User: The target is an aminotransferase class I/II-fold pyridoxal phosphate-dependent enzyme from Actinomycetes.

Target sequence: PLPYHLSVIAQAAAAAALRHADETLASVALLAEERKRVTAGLESLGYDVLPSEANFVLYGPFVDAPRAWRRYLDAGVLIRDVGIPGRLRATIGLESENDRLLQVSAELAGTEITTTRERR

Starting minibinder: SEQEEKERRAGETFLRALVKQKPAAEANPDEIYEKILNAKSAKEVFEVLEEILGSKSAQRNVLLEIGDFLKEN

Modelled complex:
């Protein structure tokens, strides 16, 4: 384990982040913008996306969340099943990772989401 | 000094954020430390942190927490 080395590493990383504060803040802004884009993309595909301020979104409703999770995995997209019925958790990543998430989500939308949108 | 206090608080914030992610034990800590000291950009620092944390998701969580610190300071 590295318990005491972690504090030294943390201090060094903090000093570097302060030296490069503008770049660090720009990276944070890019993640926030990607979260907005992914949310809008999933909503346009018919998913219901729960609000989040973290580096993930929670979305659905899936007819069978474990089955949808398996389809994401088979396509190389790592999604979390967090035990909330009908929902999956996607981490917001880099643009290319988010594009892949949206691509697979579009493929799944025709068969994996519930008909709640269609019940009107 | 004010700068030294800011650096101390940033270090505490970083440590807290890293601990939350349960970083992998392993790595040559002297080599990691040197990589961080020699990093020429924030991007390089966070790439080293990704190696320690073992995932981009964990690294991004740390980035978000540090961003909150920087916005407040």
């Amino acid at each position: 384990p590295l318990p005491y080395h972690l504090s030294v590493i943390a201090q060094a990383a903090a000093a570097a982040a302060l030296r490069h504060a503008d770049e660090t803040l720009a990276s944070v802004a890019l993640l926030a913008e990607e979260r907005k884009r992914v949310t809008a993309g999933l909503e346009s595909l018919g998913y219901d996306v729960l609000p989040s301020e973290a580096n993930f979104v929670l979305y659905g409703p899936f007819v069978d969340a474990p089955r949808a999770w398996r389809r994401y995995l088979d396509a190389g997209v790592l999604i979390r099943d967090v035990g909330i019925p009908g929902r999956l958790r996607a981490t917001i990543g880099l643009e290319s990772e988010n594009d892949r998430l949206l691509q697979v989500s579009a493929e799944l939308a025709g068969t994996e989401i519930t008909t709640t949108r269609e019940r009107r | 000094s004010e700068q030294e206090e800011k650096e101390r608080r940033a270090g505490e914030t970083f440590l807290r954020a890293l601990v939350k992610q349960k970083p992998a034990a392993e790595a040559n800590p002297d080599e990691i430390y040197e990589k961080i000291l020699n990093a020429k950009s924030a991007k390089e620092v966070f790439e080293v942190l990704e190696e320690i944390l073992g995932s981009k998701s964990a690294q991004r969580n740390v980035l978000l927490e540090i961003g909150d610190f920087l916005k407040e300071n």

Model: Every effect discussed here is calculated from a predicted structure, so neither structures nor outcomes are measured.

User: The first step makes the binder swaps A10L and F14I. In helix 1, A10 touches target L18, and F14 lies against target A10, A13, A14 and A17. What happens?

Model: The pair is favored by the calculation and becomes the parent, the design that later swaps build on. Binder L10 reaches target A14 as well as L18, while I14 keeps all the alanines but A17. Aliphatic side chains may fit this shallow, nonpolar surface well, though neither swap is tested alone.

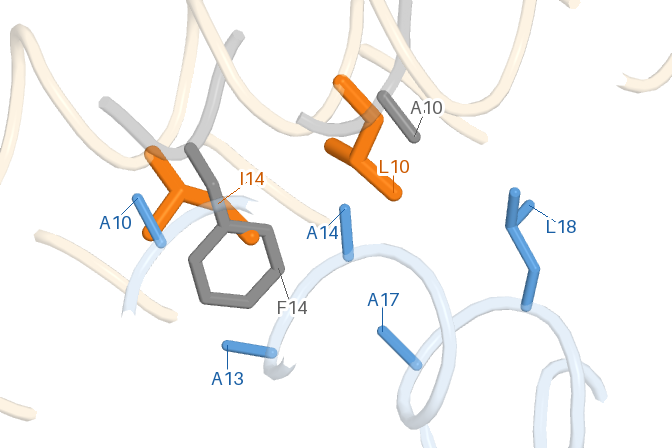
F14I and A10L, with old side chains gray, new ones orange, and target A10, A13, A14, A17 and L18 blue. Dashes in these pictures mark polar contacts in a single prediction; the text follows the consensus of the predictions, so the two can differ.

User: What about L15K and L63Q? L15 rests on target L6 and S7, and L63, in helix 4, on target S27 and V28.

Model: This scores about level with the parent, which stays. K15 hydrogen-bonds to target S7 and Q63 to target S27, but they let go of L6 and V28. The new bonds may just offset the lost packing.

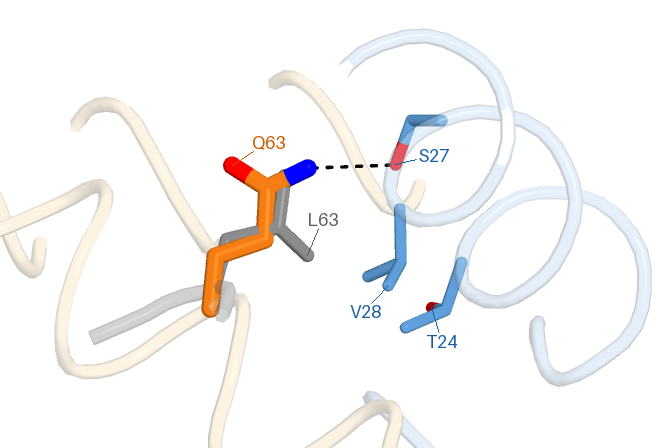
L63Q beside target T24, S27 and V28.

User: And the loop swaps A24K and S41H? A24 has no lasting target contact, and S41 grazes target H20 and E23.

Model: The calculation sees little difference, so neither is kept. H41 hydrogen-bonds to target E23, while binder K43 and N61 lose their bonds to target E23 and N55, perhaps an even trade.

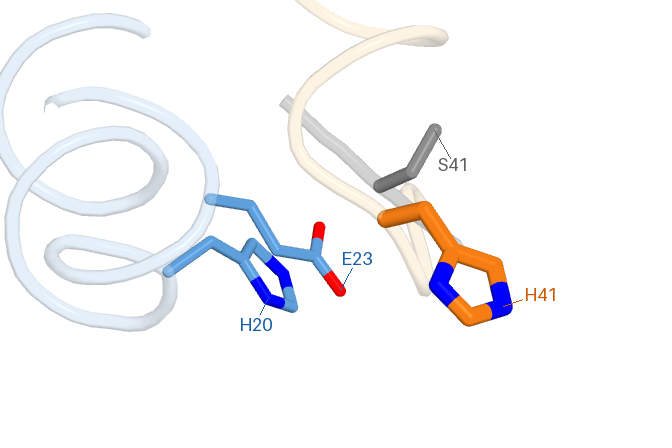
S41H near target H20 and E23.

User: Next come I14F and S41D. I14 covers target A10, A13 and A14, and S41 sits at the edge of target H20 and E23.

Model: The variant scores below the parent and is dropped. F14 regains target A17, but D41 puts a negative charge near target E23, and binder K43 loses its bond there. Charge repulsion, the bulkier ring or both could be responsible.

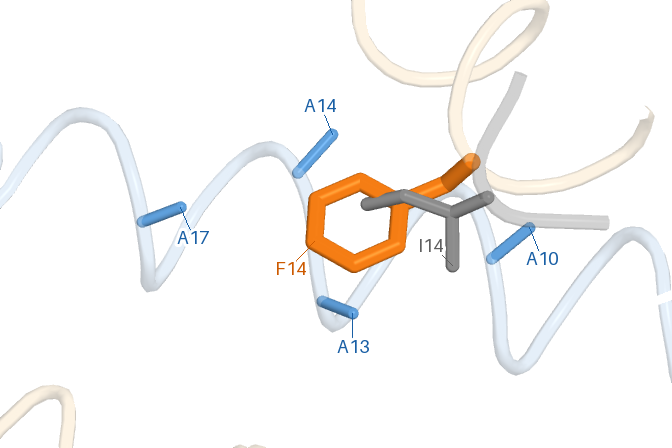
I14F against target A10, A13, A14 and A17.

User: How do G11V and F46T fare? G11 skims target A10, Q11 and A14, and F46, in helix 3, leans on target T24.

Model: They are strongly disfavored by the calculation, which finds no reliable placement for the binder. Glycine may let helix 1 approach closely where valine would crowd it, and threonine may give up useful packing.

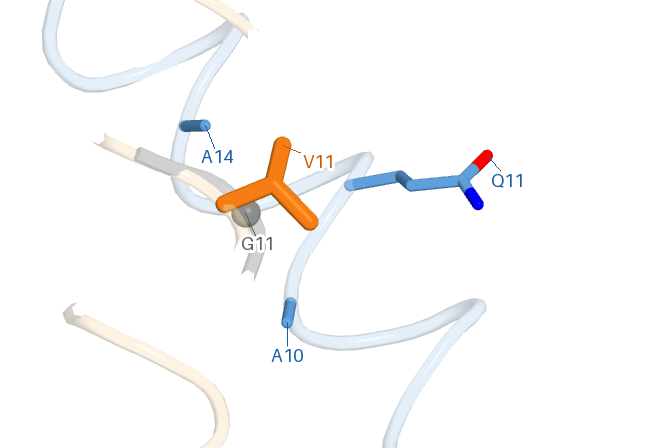
G11V facing target A10, Q11 and A14.

User: What of G11M with G67M? G11 faces that same patch, and G67, in helix 4, lightly brushes target L25 and V28.

Model: This scores far below the parent, with no dependable bound structure. A second setback involving binder position 11 suggests there is little room there, although G67M could contribute.

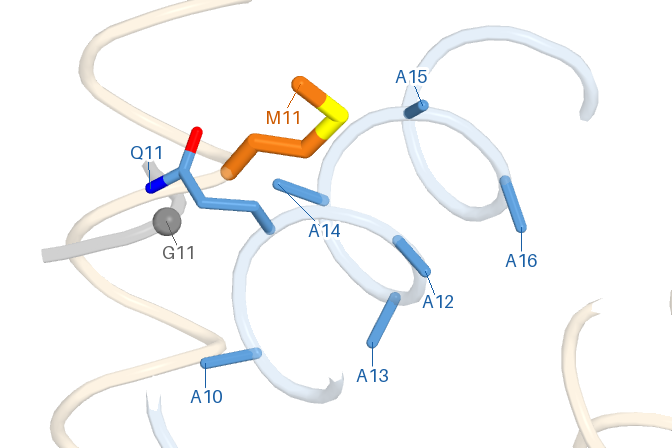
G11M laid onto the parent's pose, with target A10 through A16.

User: Now take K6F, E7F and G67Y. K6 just reaches target L18, E7 lies on target A14, A15 and L18, and G67 is near target L25 and V28.

Model: Together they are predicted to stabilize the complex, and all three enter the parent. F6 meets target L18, F7 adds target Q11 to the old contacts, and Y67 spreads over target L25, V28, A29 and A32. The rings probably cover exposed nonpolar surface, but their shares cannot be separated.

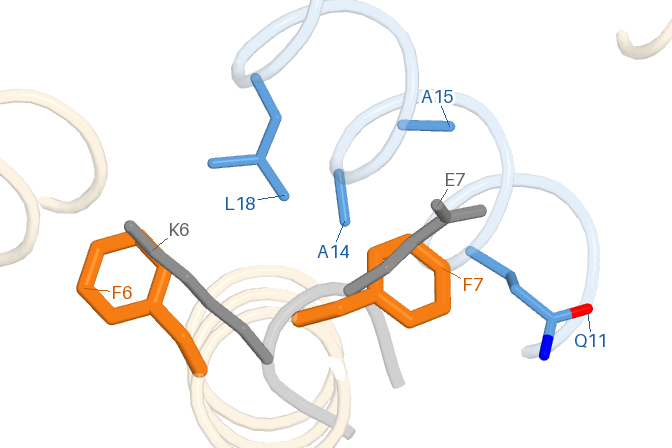
E7F and K6F beside target Q11, A14, A15 and L18.

User: What follows from F7Q, I66R and L70A? F7 covers target Q11, A14, A15 and L18, I66 grazes target A17 and T24, and L70 rests on target T24 and L25.

Model: A large destabilization is predicted, and the parent stays. The binder's position becomes uncertain, so there are no new contacts to read. Removing three hydrophobic side chains across two helices may cost too much packing.

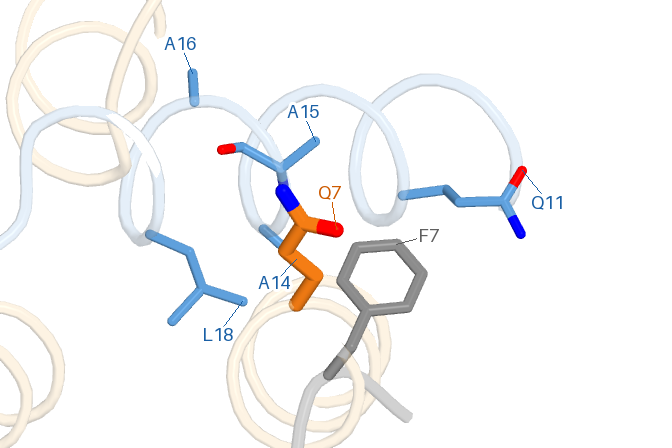
F7Q laid onto the parent's pose, with target Q11, A14, A15, A16 and L18.

User: And F7E with L63Q? F7 has those same contacts, while L63 now touches only target V28.

Model: This scores above the parent and replaces it. E7 keeps target A15 and L18, and Q63 hydrogen-bonds to target S27 while lying against V28 and L31. Binder R8 also regains a backbone bond to target Q11, and binder K20 forms a salt bridge with target E53. Glutamine seems to suit its partly polar site, but it gave no net gain alongside L15K, so the credit stays with the pair.

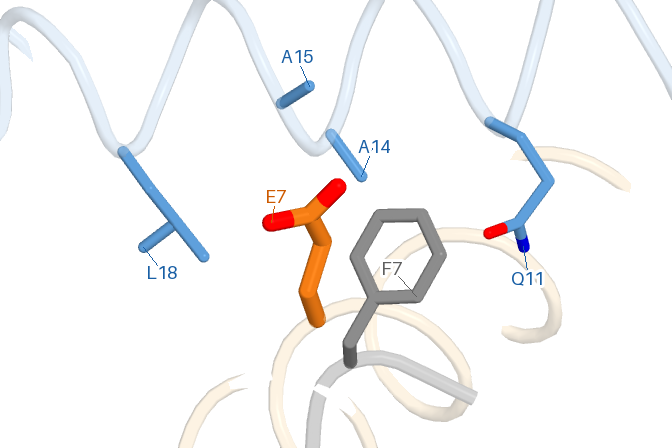
F7E beside target Q11, A14, A15 and L18.

User: How about E26K and S57G? Loop residue E26 has no consistent target contact, and S57, in helix 4, hydrogen-bonds to target N55 through both backbone and side chain.

Model: The calculation strongly disfavors them. K26 still has no steady partner, and G57 keeps only the backbone bond. Losing the serine hydroxyl and loosening the helix with glycine is a likely cause, though the charge reversal may matter too.

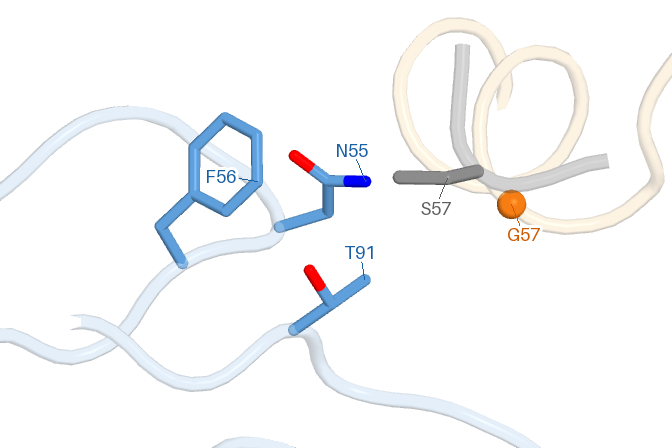
S57G near target N55, F56 and T91.

User: Next are A42E and Q63T. A42, in helix 3, nestles against target E23 and T24 with a backbone bond to E23, and Q63 engages target S27, V28 and L31.

Model: The result scores far below the parent, and no convincing complex emerges. Glutamate might crowd and repel target E23, while threonine may be too short to replace glutamine.

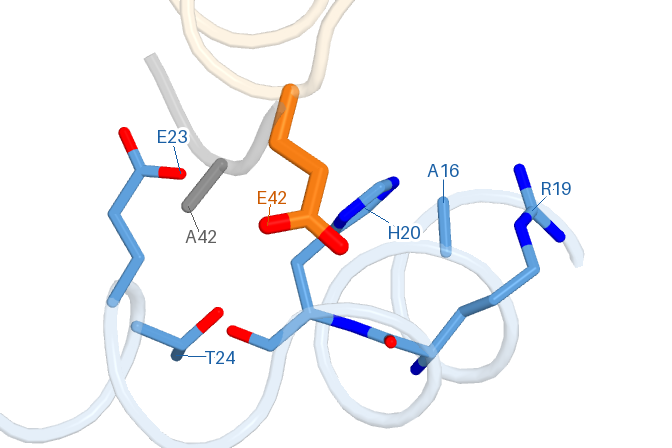
A42E laid onto the parent's pose, with target A16, R19, H20, E23 and T24.

User: What do I14W and P29H do? I14 sits on target A10, A13 and A14, and P29, in helix 2, touches target H5.

Model: They are predicted to destabilize the complex greatly, leaving its arrangement unresolved. Tryptophan is plausibly too large for the alanine patch, and replacing proline may disturb helix 2.

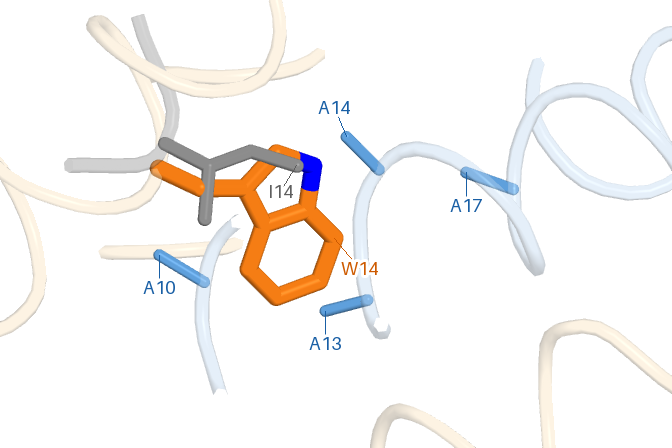
I14W against target A10, A13, A14 and A17.

User: And A39P with I52W? Loop residue A39 makes a backbone bond to target H20, and I52, in helix 3, only brushes target I9.

Model: This pair is heavily disfavored by the calculation. P39 keeps the bond and adds target A16, W52 reaches target L6 and I9, and binder K20 loses its salt bridge. The contacts, mostly gains, do not explain so large a drop.

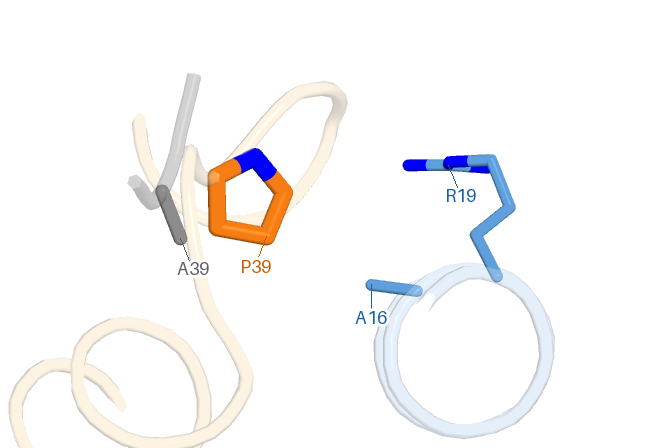
A39P near target A16 and R19.

User: Consider P29Q and S41I. P29 lies against target H5, and S41 makes glancing contact with target H20 and E23.

Model: The variant scores far below the parent and cannot be placed with confidence. Both steps that replace P29 fare badly, hinting that its rigid ring matters, but each includes another swap.

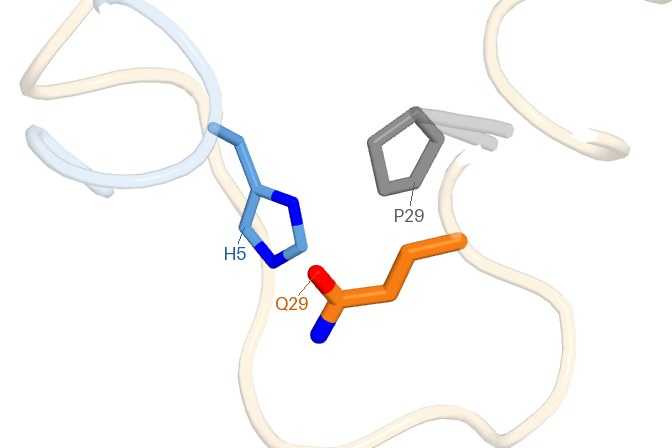
P29Q laid onto the parent's pose, with target H5.

User: What about I14F and L37A? I14 contacts target A10, A13 and A14, and L37, in helix 2, makes a backbone bond to target R19.

Model: They are predicted to destabilize the complex. F14 adds target A17 and A37 keeps the bond, so the contacts show no obvious loss. Phenylalanine at 14 is again on the losing side, suggesting that isoleucine fits better, though L37 may also support the binder's fold.

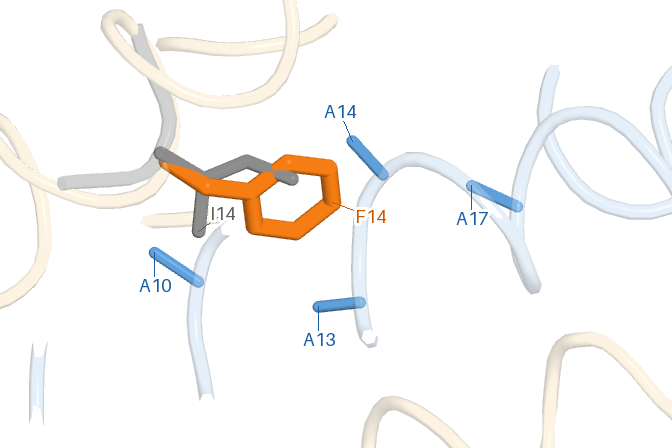
I14F with target A10, A13, A14 and A17.

User: How do S41D and A42D compare? S41 borders target H20 and E23, and A42 fits against target E23 and T24, bonding to E23 through the backbone.

Model: They score far below the parent, with no trustworthy docking. Two carboxylates beside target E23 would probably repel it, in keeping with the other acidic swaps here.

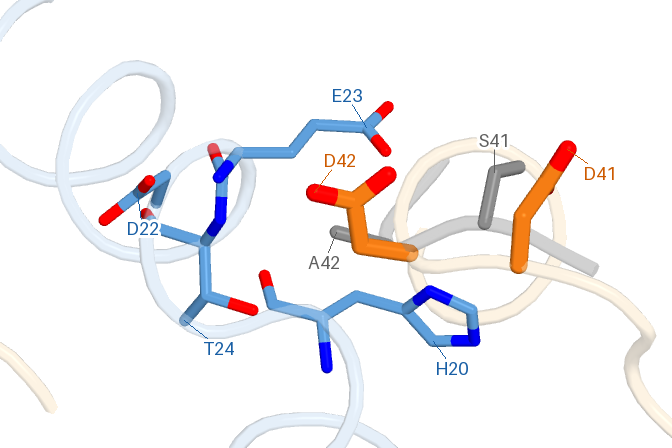
A42D and S41D laid onto the parent's pose, with target H20, D22, E23 and T24.

User: Now R8S, L15K and S57G. R8 has a backbone bond to target Q11, L15 covers target L6, S7 and A10, and S57 bonds to target N55.

Model: The trio is strongly disfavored by the calculation. S8 and G57 keep their backbone bonds, but the side-chain bond to target N55 goes, and K15 trades target L6 and A10 for a bond to S7. Since L15K appeared in a neutral step, S57G is the likelier cause.

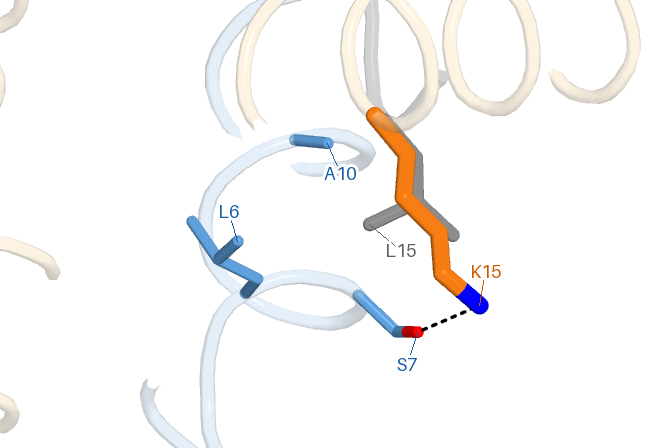
L15K beside target L6, S7 and A10.

User: What of S57G, R60Y and I66V? S57 bonds to target N55, and I66 touches target V28. R60 lies along target L31, G93 and L94 and forms a salt bridge with E97.

Model: These are predicted to destabilize the complex sharply. Y60 and V66 preserve the packing, but the salt bridge and the serine's side-chain bond vanish. Packing alone apparently cannot replace those polar links, though S57G obscures the cost of R60Y.

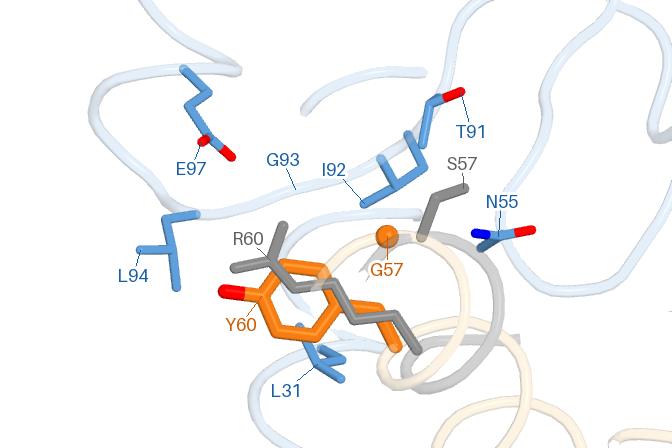
R60Y and S57G among target L31, N55, T91, I92, G93, L94 and E97.

User: And R8S, S57G and L64D? R8 bonds to target Q11 and S57 to target N55, while L64 tucks against target L31, A32, A54 and N55.

Model: This scores far below the parent, and no clear binding mode remains. Beyond any cost of S57G, aspartate would probably bury a charge in a largely nonpolar site.

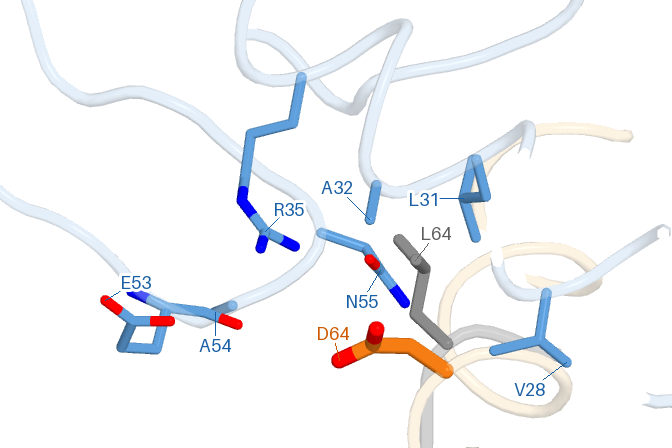
L64D among target V28, L31, A32, R35, E53, A54 and N55.

User: Which design comes out best overall?

Model: The parent formed by F7E and L63Q scores far above the start and has a confidently predicted interface. It carries K6F, A10L, F14I, L63Q and G67Y, with position 7 back at glutamate.

Final sequence: SEQEEFERRLGETILRALVKQKPAAEANPDEIYEKILNAKSAKEVFEVLEEILGSKSAQRNVQLEIYDFLKEN

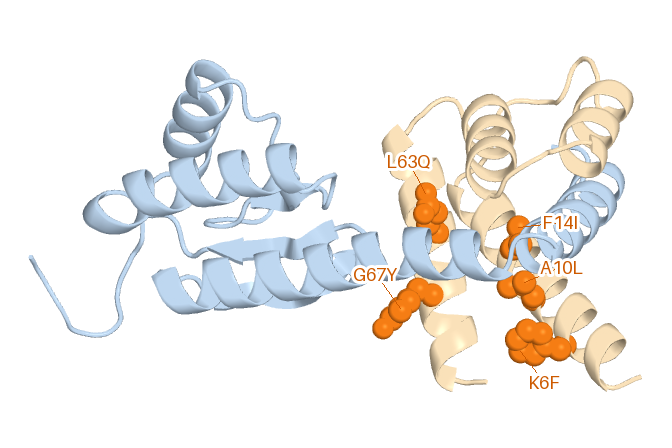
The whole final complex, with the target pale blue, the binder pale orange and side chains that differ from the start as orange spheres.

User: What does this target want from a binder?

Model: Because the swaps come in groups, preferences at single positions are inferences. On binder helix 1, the predictions favor nonpolar F6, L10 and I14 over target L18 and the neighboring alanines, with tiny G11 at the close approach. On helix 4, they favor L64 and Y67 over the nonpolar surface around target V28, L31 and A32, together with matched polar partners: S57 for target N55, R60 for target E97 and Q63 for target S27. In between, they favor keeping binder P29 and a small A42.

The predictions disfavor designs with bulk at binder position 11, aromatic rings at 14, acids at 41 or 42 beside target E23, glycine at 57 or aspartate at 64. Extra contacts alone do not ensure a better predicted complex.